The target was an ANTAR domain-containing protein from Pedococcus sp. 5OH_020.

Target sequence: MDPKEHRTEELTDEVLADEITLLGELMASAAAAGRPLTQAEVDQALGLADRADDVRERLDEHAVVERATGYIAETRGLDMSQARSVLRAAAAEAGVAEVDAAREVLKGPSLASREPRE

Starting minibinder sequence: SSSSRRRAYVREQIESIRELGQEEIDKAEELKKRMPGEPRIQRQLERAKEKIREAVEEQVEEIKRRAAQ

Modelled complex:
């Protein structure tokens, strides 16, 4: 089996520009070489705990956006897709990230009252 | 504006949160399968999955709490 063929086929098939995929390739390479992991390889693998903290932040932000979307949907009689468009437009008009607009919607009416549909 | 429609909105919010969390858990599980001979790294991957599950449940409980108001 050609080593280039093995690596190239795996990369073209499932590589998603993801740290998890890269770490998996490093581990497979170390196992194929029959050698222990270097400290750098161990450190990179341990950095995945920090990735879990990043996922927590992403979940928190996503939940805020979904809650604001639900609030808009309920108060305006819209479905969630329509409410999501309303929130996105509010963020664009205010010049802020979507999660920031969502936080303002959930705090009170000031950002929601700034919406053109108002 | 009925309670049925409100329950549907809440269900969609919860489902969306759980799907995002599950995607990240699946990534961690896939990586764990690629490293069968490294118990320290496998323990860290299990901890990451646990942290993600915890974060999901926290957000689900927050969504439910807000909906009850």
């Amino acid at each position: 089996m050609d080593p280039k063929e093995h690596r190239t086929e795996e990369l073209t098939d499932e590589v998603l520009a993801d740290e998890i995929t890269l770490l998996g390739e490093l581990m497979a390479s170390a196992a194929a070489a029959g050698r222990p992991l270097t400290q750098a390889e161990v450190d990179q693998a341990l950095g995945l705990a920090d990735r879990a903290d990043d996922v927590r932040e992403r979940l928190d932000e996503h939940a805020v956006v979904e809650r604001a979307t639900g609030y808009i949907a309920e108060t305006r009689g819209l479905d969630m897709s329509q409410a999501r468009s309303v929130l996105r437009a509010a963020a664009a008009e205010a010049g802020v990230a979507e999660v920031d607009a969502a936080r303002e919607v959930l705090k009170g009416p000031s950002l929601a009252s700034r919406e053109p549909r108002e | 504006s009925s309670s049925s429609r409100r329950r549907a909105y809440v269900r969609e919010q919860i489902e969306s949160i759980r799907e995002l969390g599950q995607e990240e858990i699946d990534k961690a599980e896939e990586l764990k399968k690629r490293m069968p001979g490294e118990p320290r790294i496998q323990r860290q991957l299990e901890r990451a999955k646990e942290k993600i599950r915890e974060a999901v449940e926290e957000q689900v409980e927050e969504i439910k709490r807000r909906a009850a108001q």

All structures and binding effects described here were predicted by computation, and none was measured.

In the first step, the binder sequence containing E24P was predicted to bind the target more loosely. E24, in the binder's first helix, had rested against target V55 and formed a salt bridge with target R58, whereas the mutant could not be placed reliably. Proline removed the charge and may also have distorted the helix. The starting design remained the baseline.

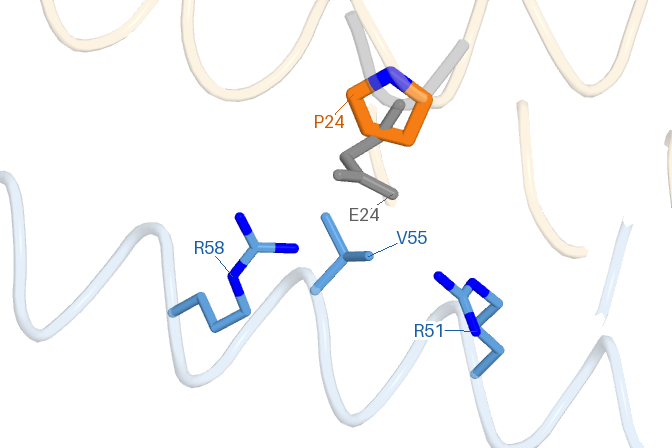
E24P laid onto the earlier pose, with the old side chain in gray, the new one in orange and target R51, V55 and R58 in blue. Only one of the repeated predictions is pictured each time, with dashes for its possible hydrogen bonds; the discussion ignores those that don't recur across predictions.

The next step evaluated E54Q, and the resulting binder was modelled as about as tight as the baseline. E54, in the second helix, had only grazed target R56, and glutamine made no lasting contact, so there was probably little to lose. The mutation was not kept.

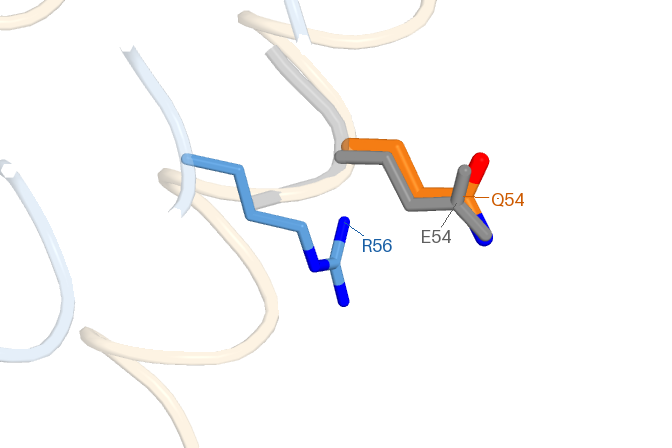
E54Q beside target R56.

The binder with E38D was expected to bind about as avidly as the baseline. This loop residue lay against target L37 in both forms, suggesting that a shorter acidic side chain served equally well. E38 stayed.

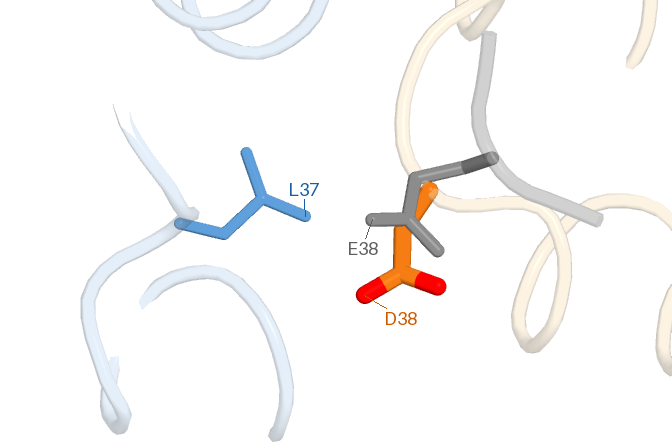
E38D beside target L37.

For predicted binding, Y9N was beneficial. In the first helix, tyrosine had touched target A73, E74 and M80 and hydrogen-bonded to the backbone of target L78. Asparagine kept only the M80 contact, while binder R34 gained one with target M27. These contacts did not readily explain the improvement. Y9N entered the baseline.

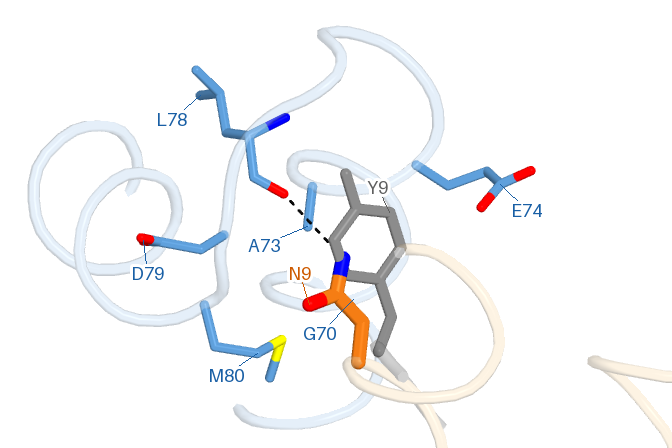
Y9N among target A73, E74, L78 and M80.

The E24L variant showed far poorer computed binding and was dropped. No dependable pose emerged. Leucine suits a helix and could in principle cover target V55, but it cannot pair with target R58. Taken with the proline result, this pointed to the charge of binder E24 as the important feature.

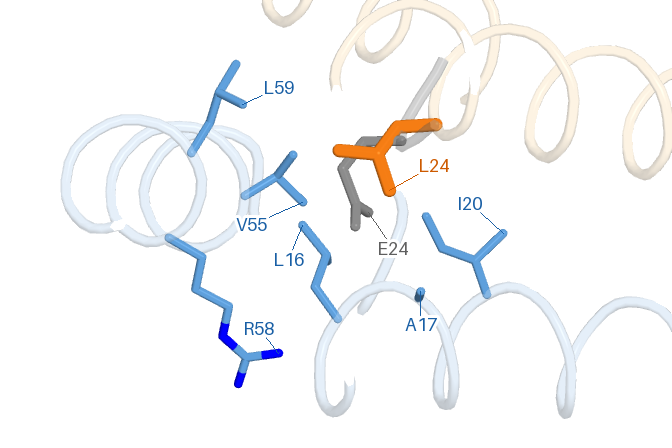
E24L with target V55, R58 and L59.

G21H greatly weakened predicted binding and was discarded. Glycine in the first helix had just brushed target L59, and with histidine the binder's placement became uncertain. The helix may have passed too close to the target to admit a ring.

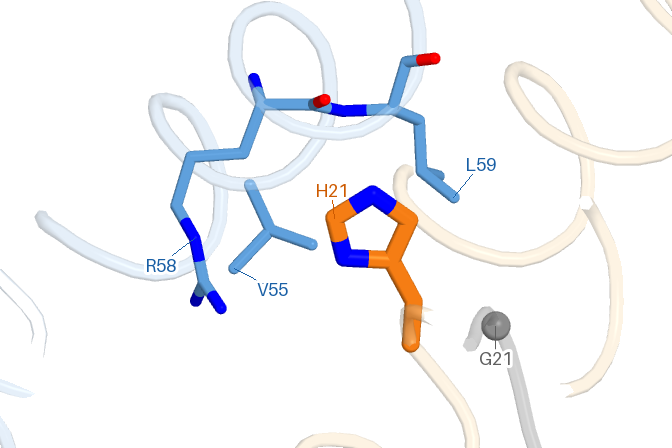
G21H laid onto the earlier pose, near target V55, R58 and L59.

The sequence containing S16L bound much more loosely in the prediction. S16, in the first helix, had hydrogen-bonded to target H62 and nestled against target E66. The mutant had no trustworthy pose, plausibly because leucine removed the hydroxyl and put nonpolar bulk into a polar site. Serine was retained.

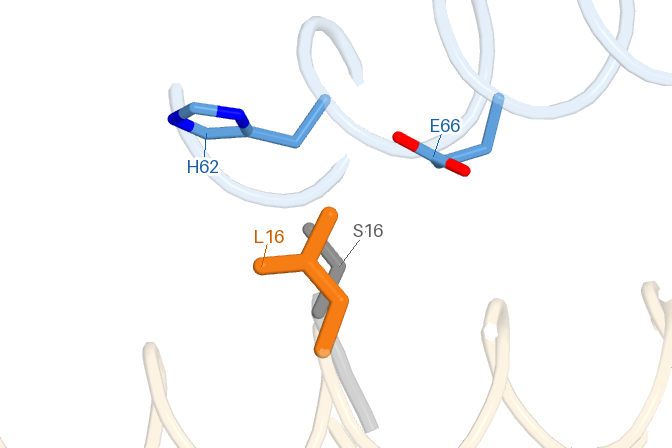
S16L with target H62 and E66.

I63Y was evaluated next, giving a far looser predicted binder than the baseline. I63, late in the second helix, had leaned on target R67. The larger aromatic side chain may not have fitted there, though no reliable pose was available to confirm this. The baseline stood.

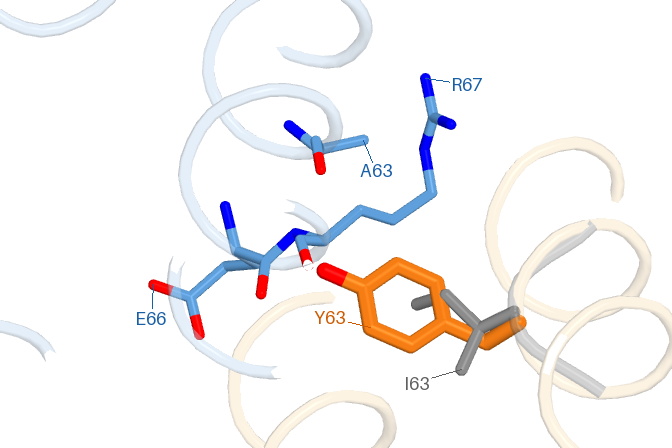
I63Y laid onto the earlier pose, near target A63, E66 and R67.

The binder with N9D/I41V was expected to bind less avidly than the baseline and was set aside. N9 had touched target M80, and I41 in the second helix had covered target V42, A45 and L46. The mutant's binding arrangement was unresolved. A new negative charge near target E74 or reduced hydrophobic packing could have been responsible, but the mutations were not tested separately.

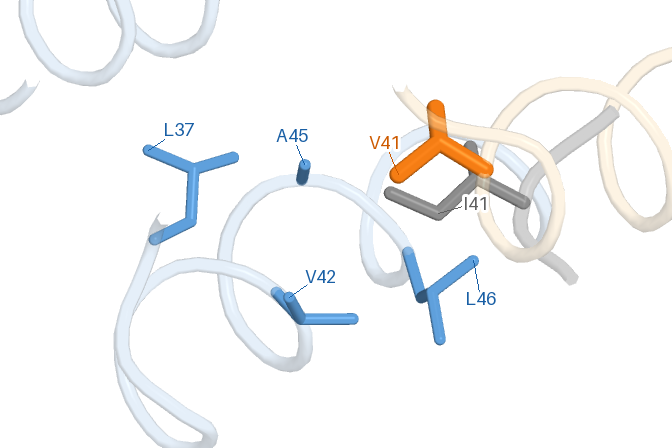
I41V with target L37, V42, A45 and L46.

For modelled binding, I63Q was detrimental and was not adopted. Glutamine still met target R67, but the binder shifted. Binder Q13 gained a hydrogen bond to the backbone of target E66, while binder I17, L31 and R34 lost contact with target H62, L23 and M27, respectively. A longer, polar side chain may have seated the helix less well.

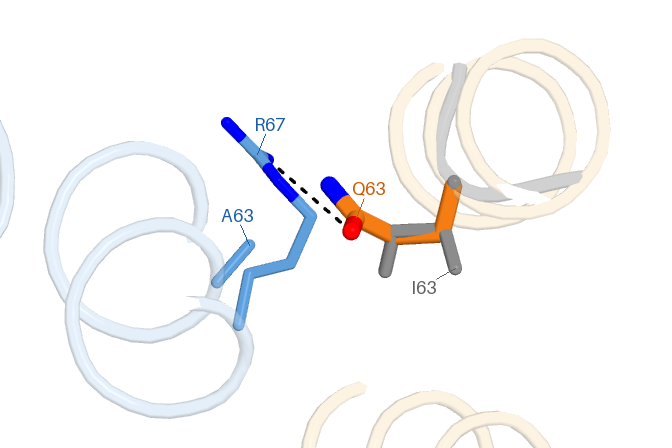
I63Q near target A63 and R67, with the old binder laid onto the new pose.

The G21Q variant showed much poorer predicted binding, so glycine stayed. As with histidine, a light touch on target L59 gave way to an uncertain pose. That even a flexible side chain fared badly supported the idea that space was limiting.

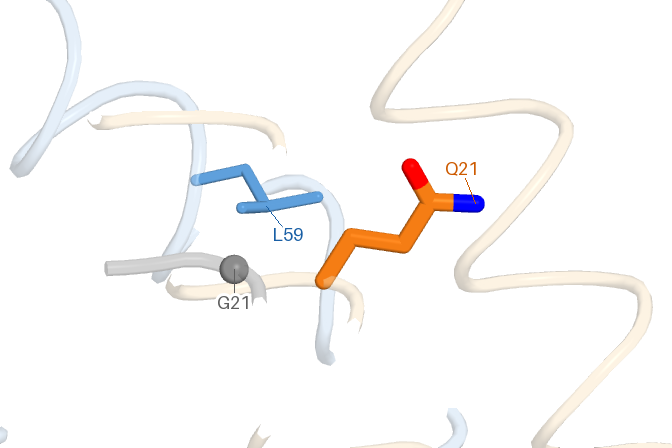
G21Q beside target L59.

N9Q/E58N weakened computed binding and was not carried forward. In the baseline, N9 contacted target M80 and E58, in the second helix, formed a salt bridge with target R56. The mutant could not be positioned with confidence. Losing that charge pair was a plausible cost, but the longer amide at binder position 9 could also have contributed.

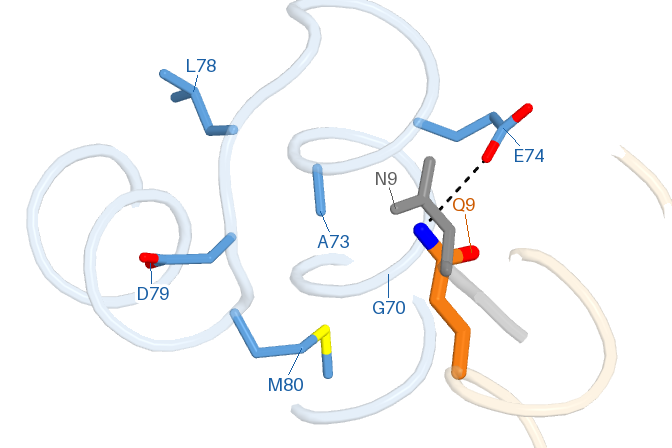
N9Q among target A73, E74, L78 and M80.

The sequence containing I63V was predicted to bind more tightly and became the baseline. Valine preserved the packing against target R67, which now also hydrogen-bonded to binder Q59. Binder R5 reached target L78, and binder K27 came near the similarly charged target R51. The contacts lost with I63Q disappeared here too, so those losses alone could not explain either outcome. Compared with isoleucine, glutamine and tyrosine, a smaller nonpolar residue seemed to fit best.

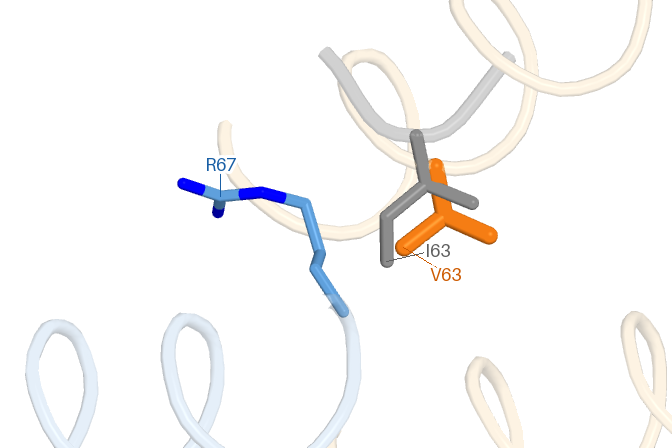
I63V beside target R67.

The following step evaluated R5N, and the resulting binder was modelled as looser than the baseline. R5, early in the first helix, had lain against target loop residues G77 and L78 and hydrogen-bonded to the G77 backbone. Asparagine, probably too short, held no stable contact. Binder N9 also lost a hydrogen bond to the backbone of target L78, and binder Q13 left target M80, although binder L45 picked up target A49. R5 was kept.

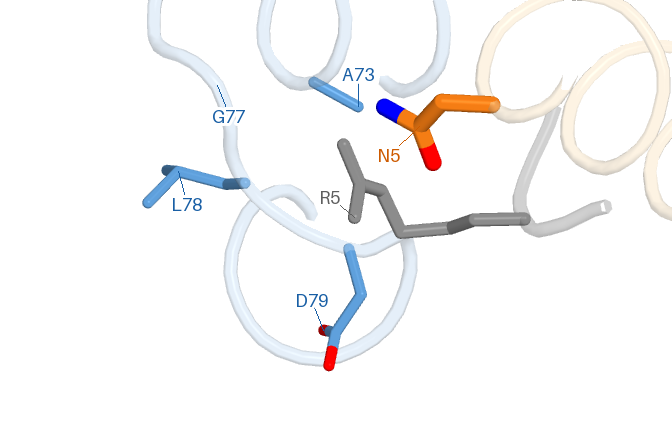
R5N with target A73, G77, L78 and D79.

The binder with R6V/V56L was expected to bind far less avidly, and the baseline was unchanged. In the first helix, R6 had formed a salt bridge with target E74, while valine made no persistent contact. In the second, L56 met target L59 just as V56 had. Binder L31 also lost target L48. The missing salt bridge was a likely cost, but crowding by leucine could not be excluded.

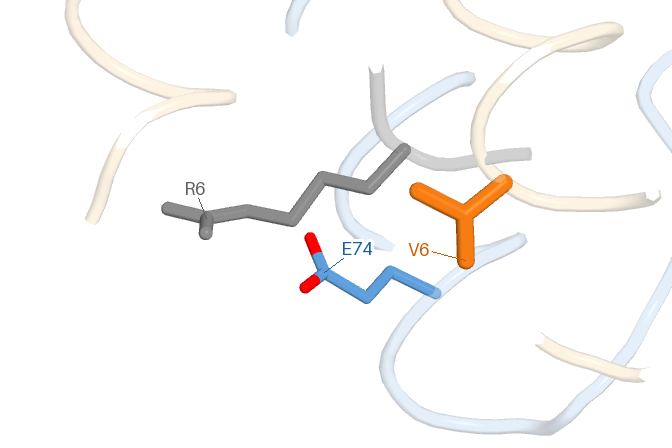
R6V beside target E74.

For predicted binding, R40F/L45I was beneficial, and both mutations joined the baseline. Neither of these second-helix positions had engaged the target consistently. With the binder repositioned, F40 settled against target L26, S29, L37, E41 and A45, and I45 against target L48. Binder R47 gained a salt bridge with target E25, although binder E38 approached the like charge of target E41. Covering a largely hydrophobic patch probably helped, but neither mutation could be credited alone.

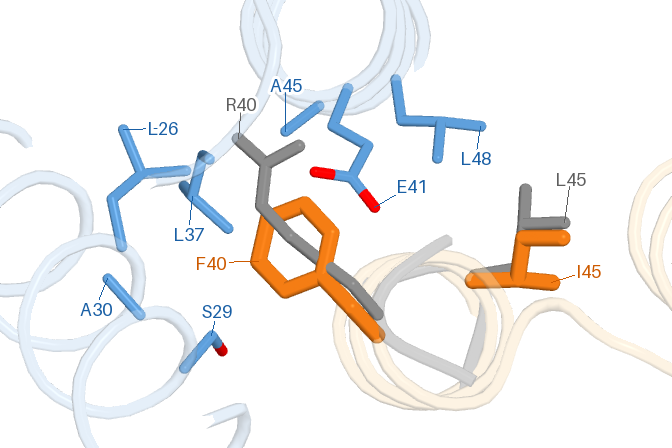
R40F/L45I with target L26, S29, L37, A45 and L48, with the old binder laid onto the new pose.

The Q59N variant showed better computed binding and became the baseline. This second-helix residue kept its hydrogen bond to target D60 and its packing against target A63, but gave up the hydrogen bond to target R67. The contacts did not account for the gain, although a shorter side chain has less flexibility to lose on binding.

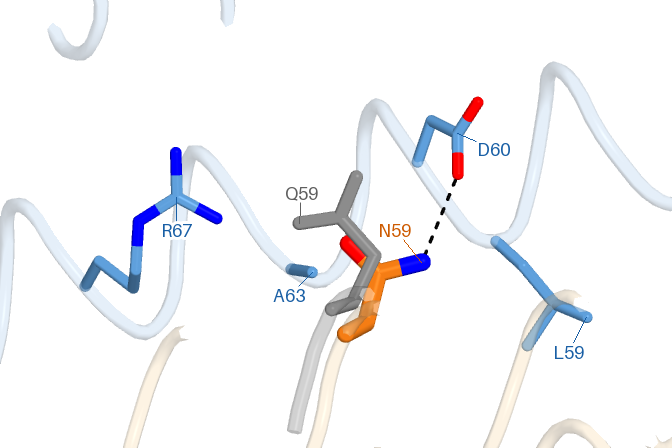
Q59N with target L59, D60, A63 and R67.

N9R/F40K sharply weakened predicted binding and was rejected. R9 preserved the contacts with target L78 and M80, adding packing against target A73 and a salt bridge with target E74. However, K40 only skimmed target L46, whereas F40 had covered target L26, S29 and A45, and the binder moved. Exchanging a packed ring for a charge may have outweighed the new contacts, though neither mutation was isolated.

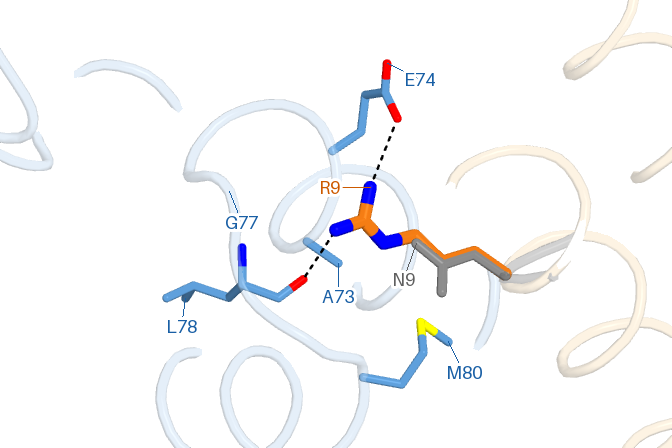
N9R with target A73, E74, L78 and M80, with the old binder laid onto the new pose.

The sequence containing A28I/E58R was predicted to bind more tightly, and both mutations were kept. A28 in the first helix had made no regular contact, but isoleucine reached target R51, presumably along its hydrocarbon stem. The charge reversal at binder position 58 exchanged a salt bridge with target R56 for one with target D60. Binder L31 and R66 also gained contacts with target R51 and L106, respectively. Each mutation's share remained unknown.

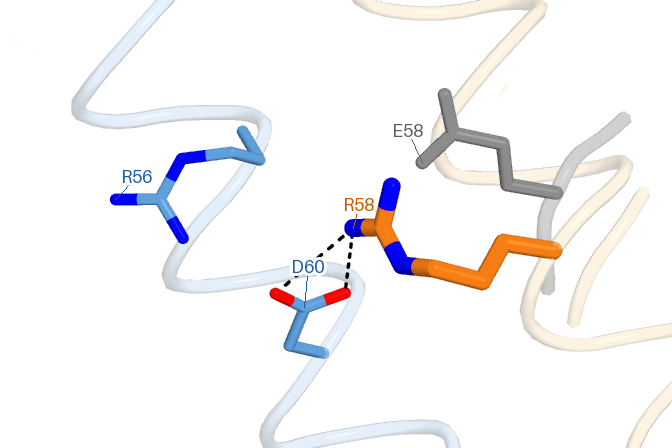
E58R with target R56 and D60.

That last baseline was the best design overall. It carried Y9N/A28I/R40F/L45I/E58R/Q59N/I63V, had a confidently modelled interface and was predicted to bind far better than the start.

Final sequence: SSSSRRRANVREQIESIRELGQEEIDKIEELKKRMPGEPFIQRQIERAKEKIREAVERNVEEVKRRAAQ

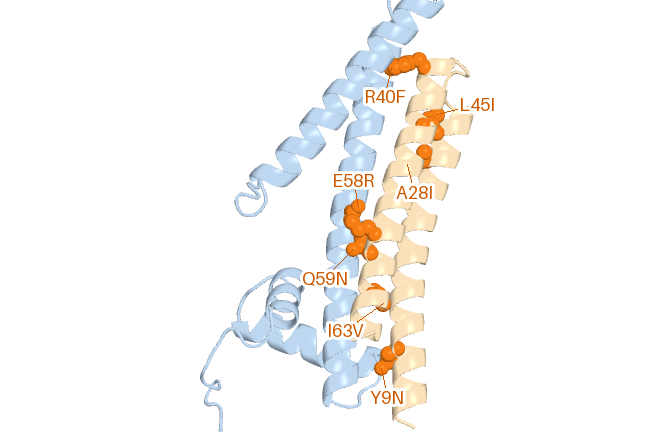
The final complex, with the target in pale blue, the binder in pale orange and side chains that differ from the start as orange spheres.

Along the binder's first helix, the predictions favored arginines at positions 5 and 6, reaching target G77 and E74, and asparagine at 9, beside target L78 and M80. They also favored a small hydrogen-bonding residue at 16 for target H62, glycine at 21 and an acid at 24 for target R58. Binder I17, L20, I52 and V56 provided a hydrophobic center over target V55, L59 and A63, though none was tested alone.

Along the second helix, the predictions favored a short amide at 59 for target D60 and a small nonpolar residue at 63 for target R67. Other preferences rested on paired mutations: an aromatic ring at 40 with isoleucine at 45, covering the patch around target L26, L37, A45 and L48, and arginine at 58 for target D60 with first-helix isoleucine at 28 for target R51. The predictions argued against bulk at binder positions 16, 21 and 63, against removing the charge at 5 or 24 and, less certainly, against losing R6 or putting lysine at 40.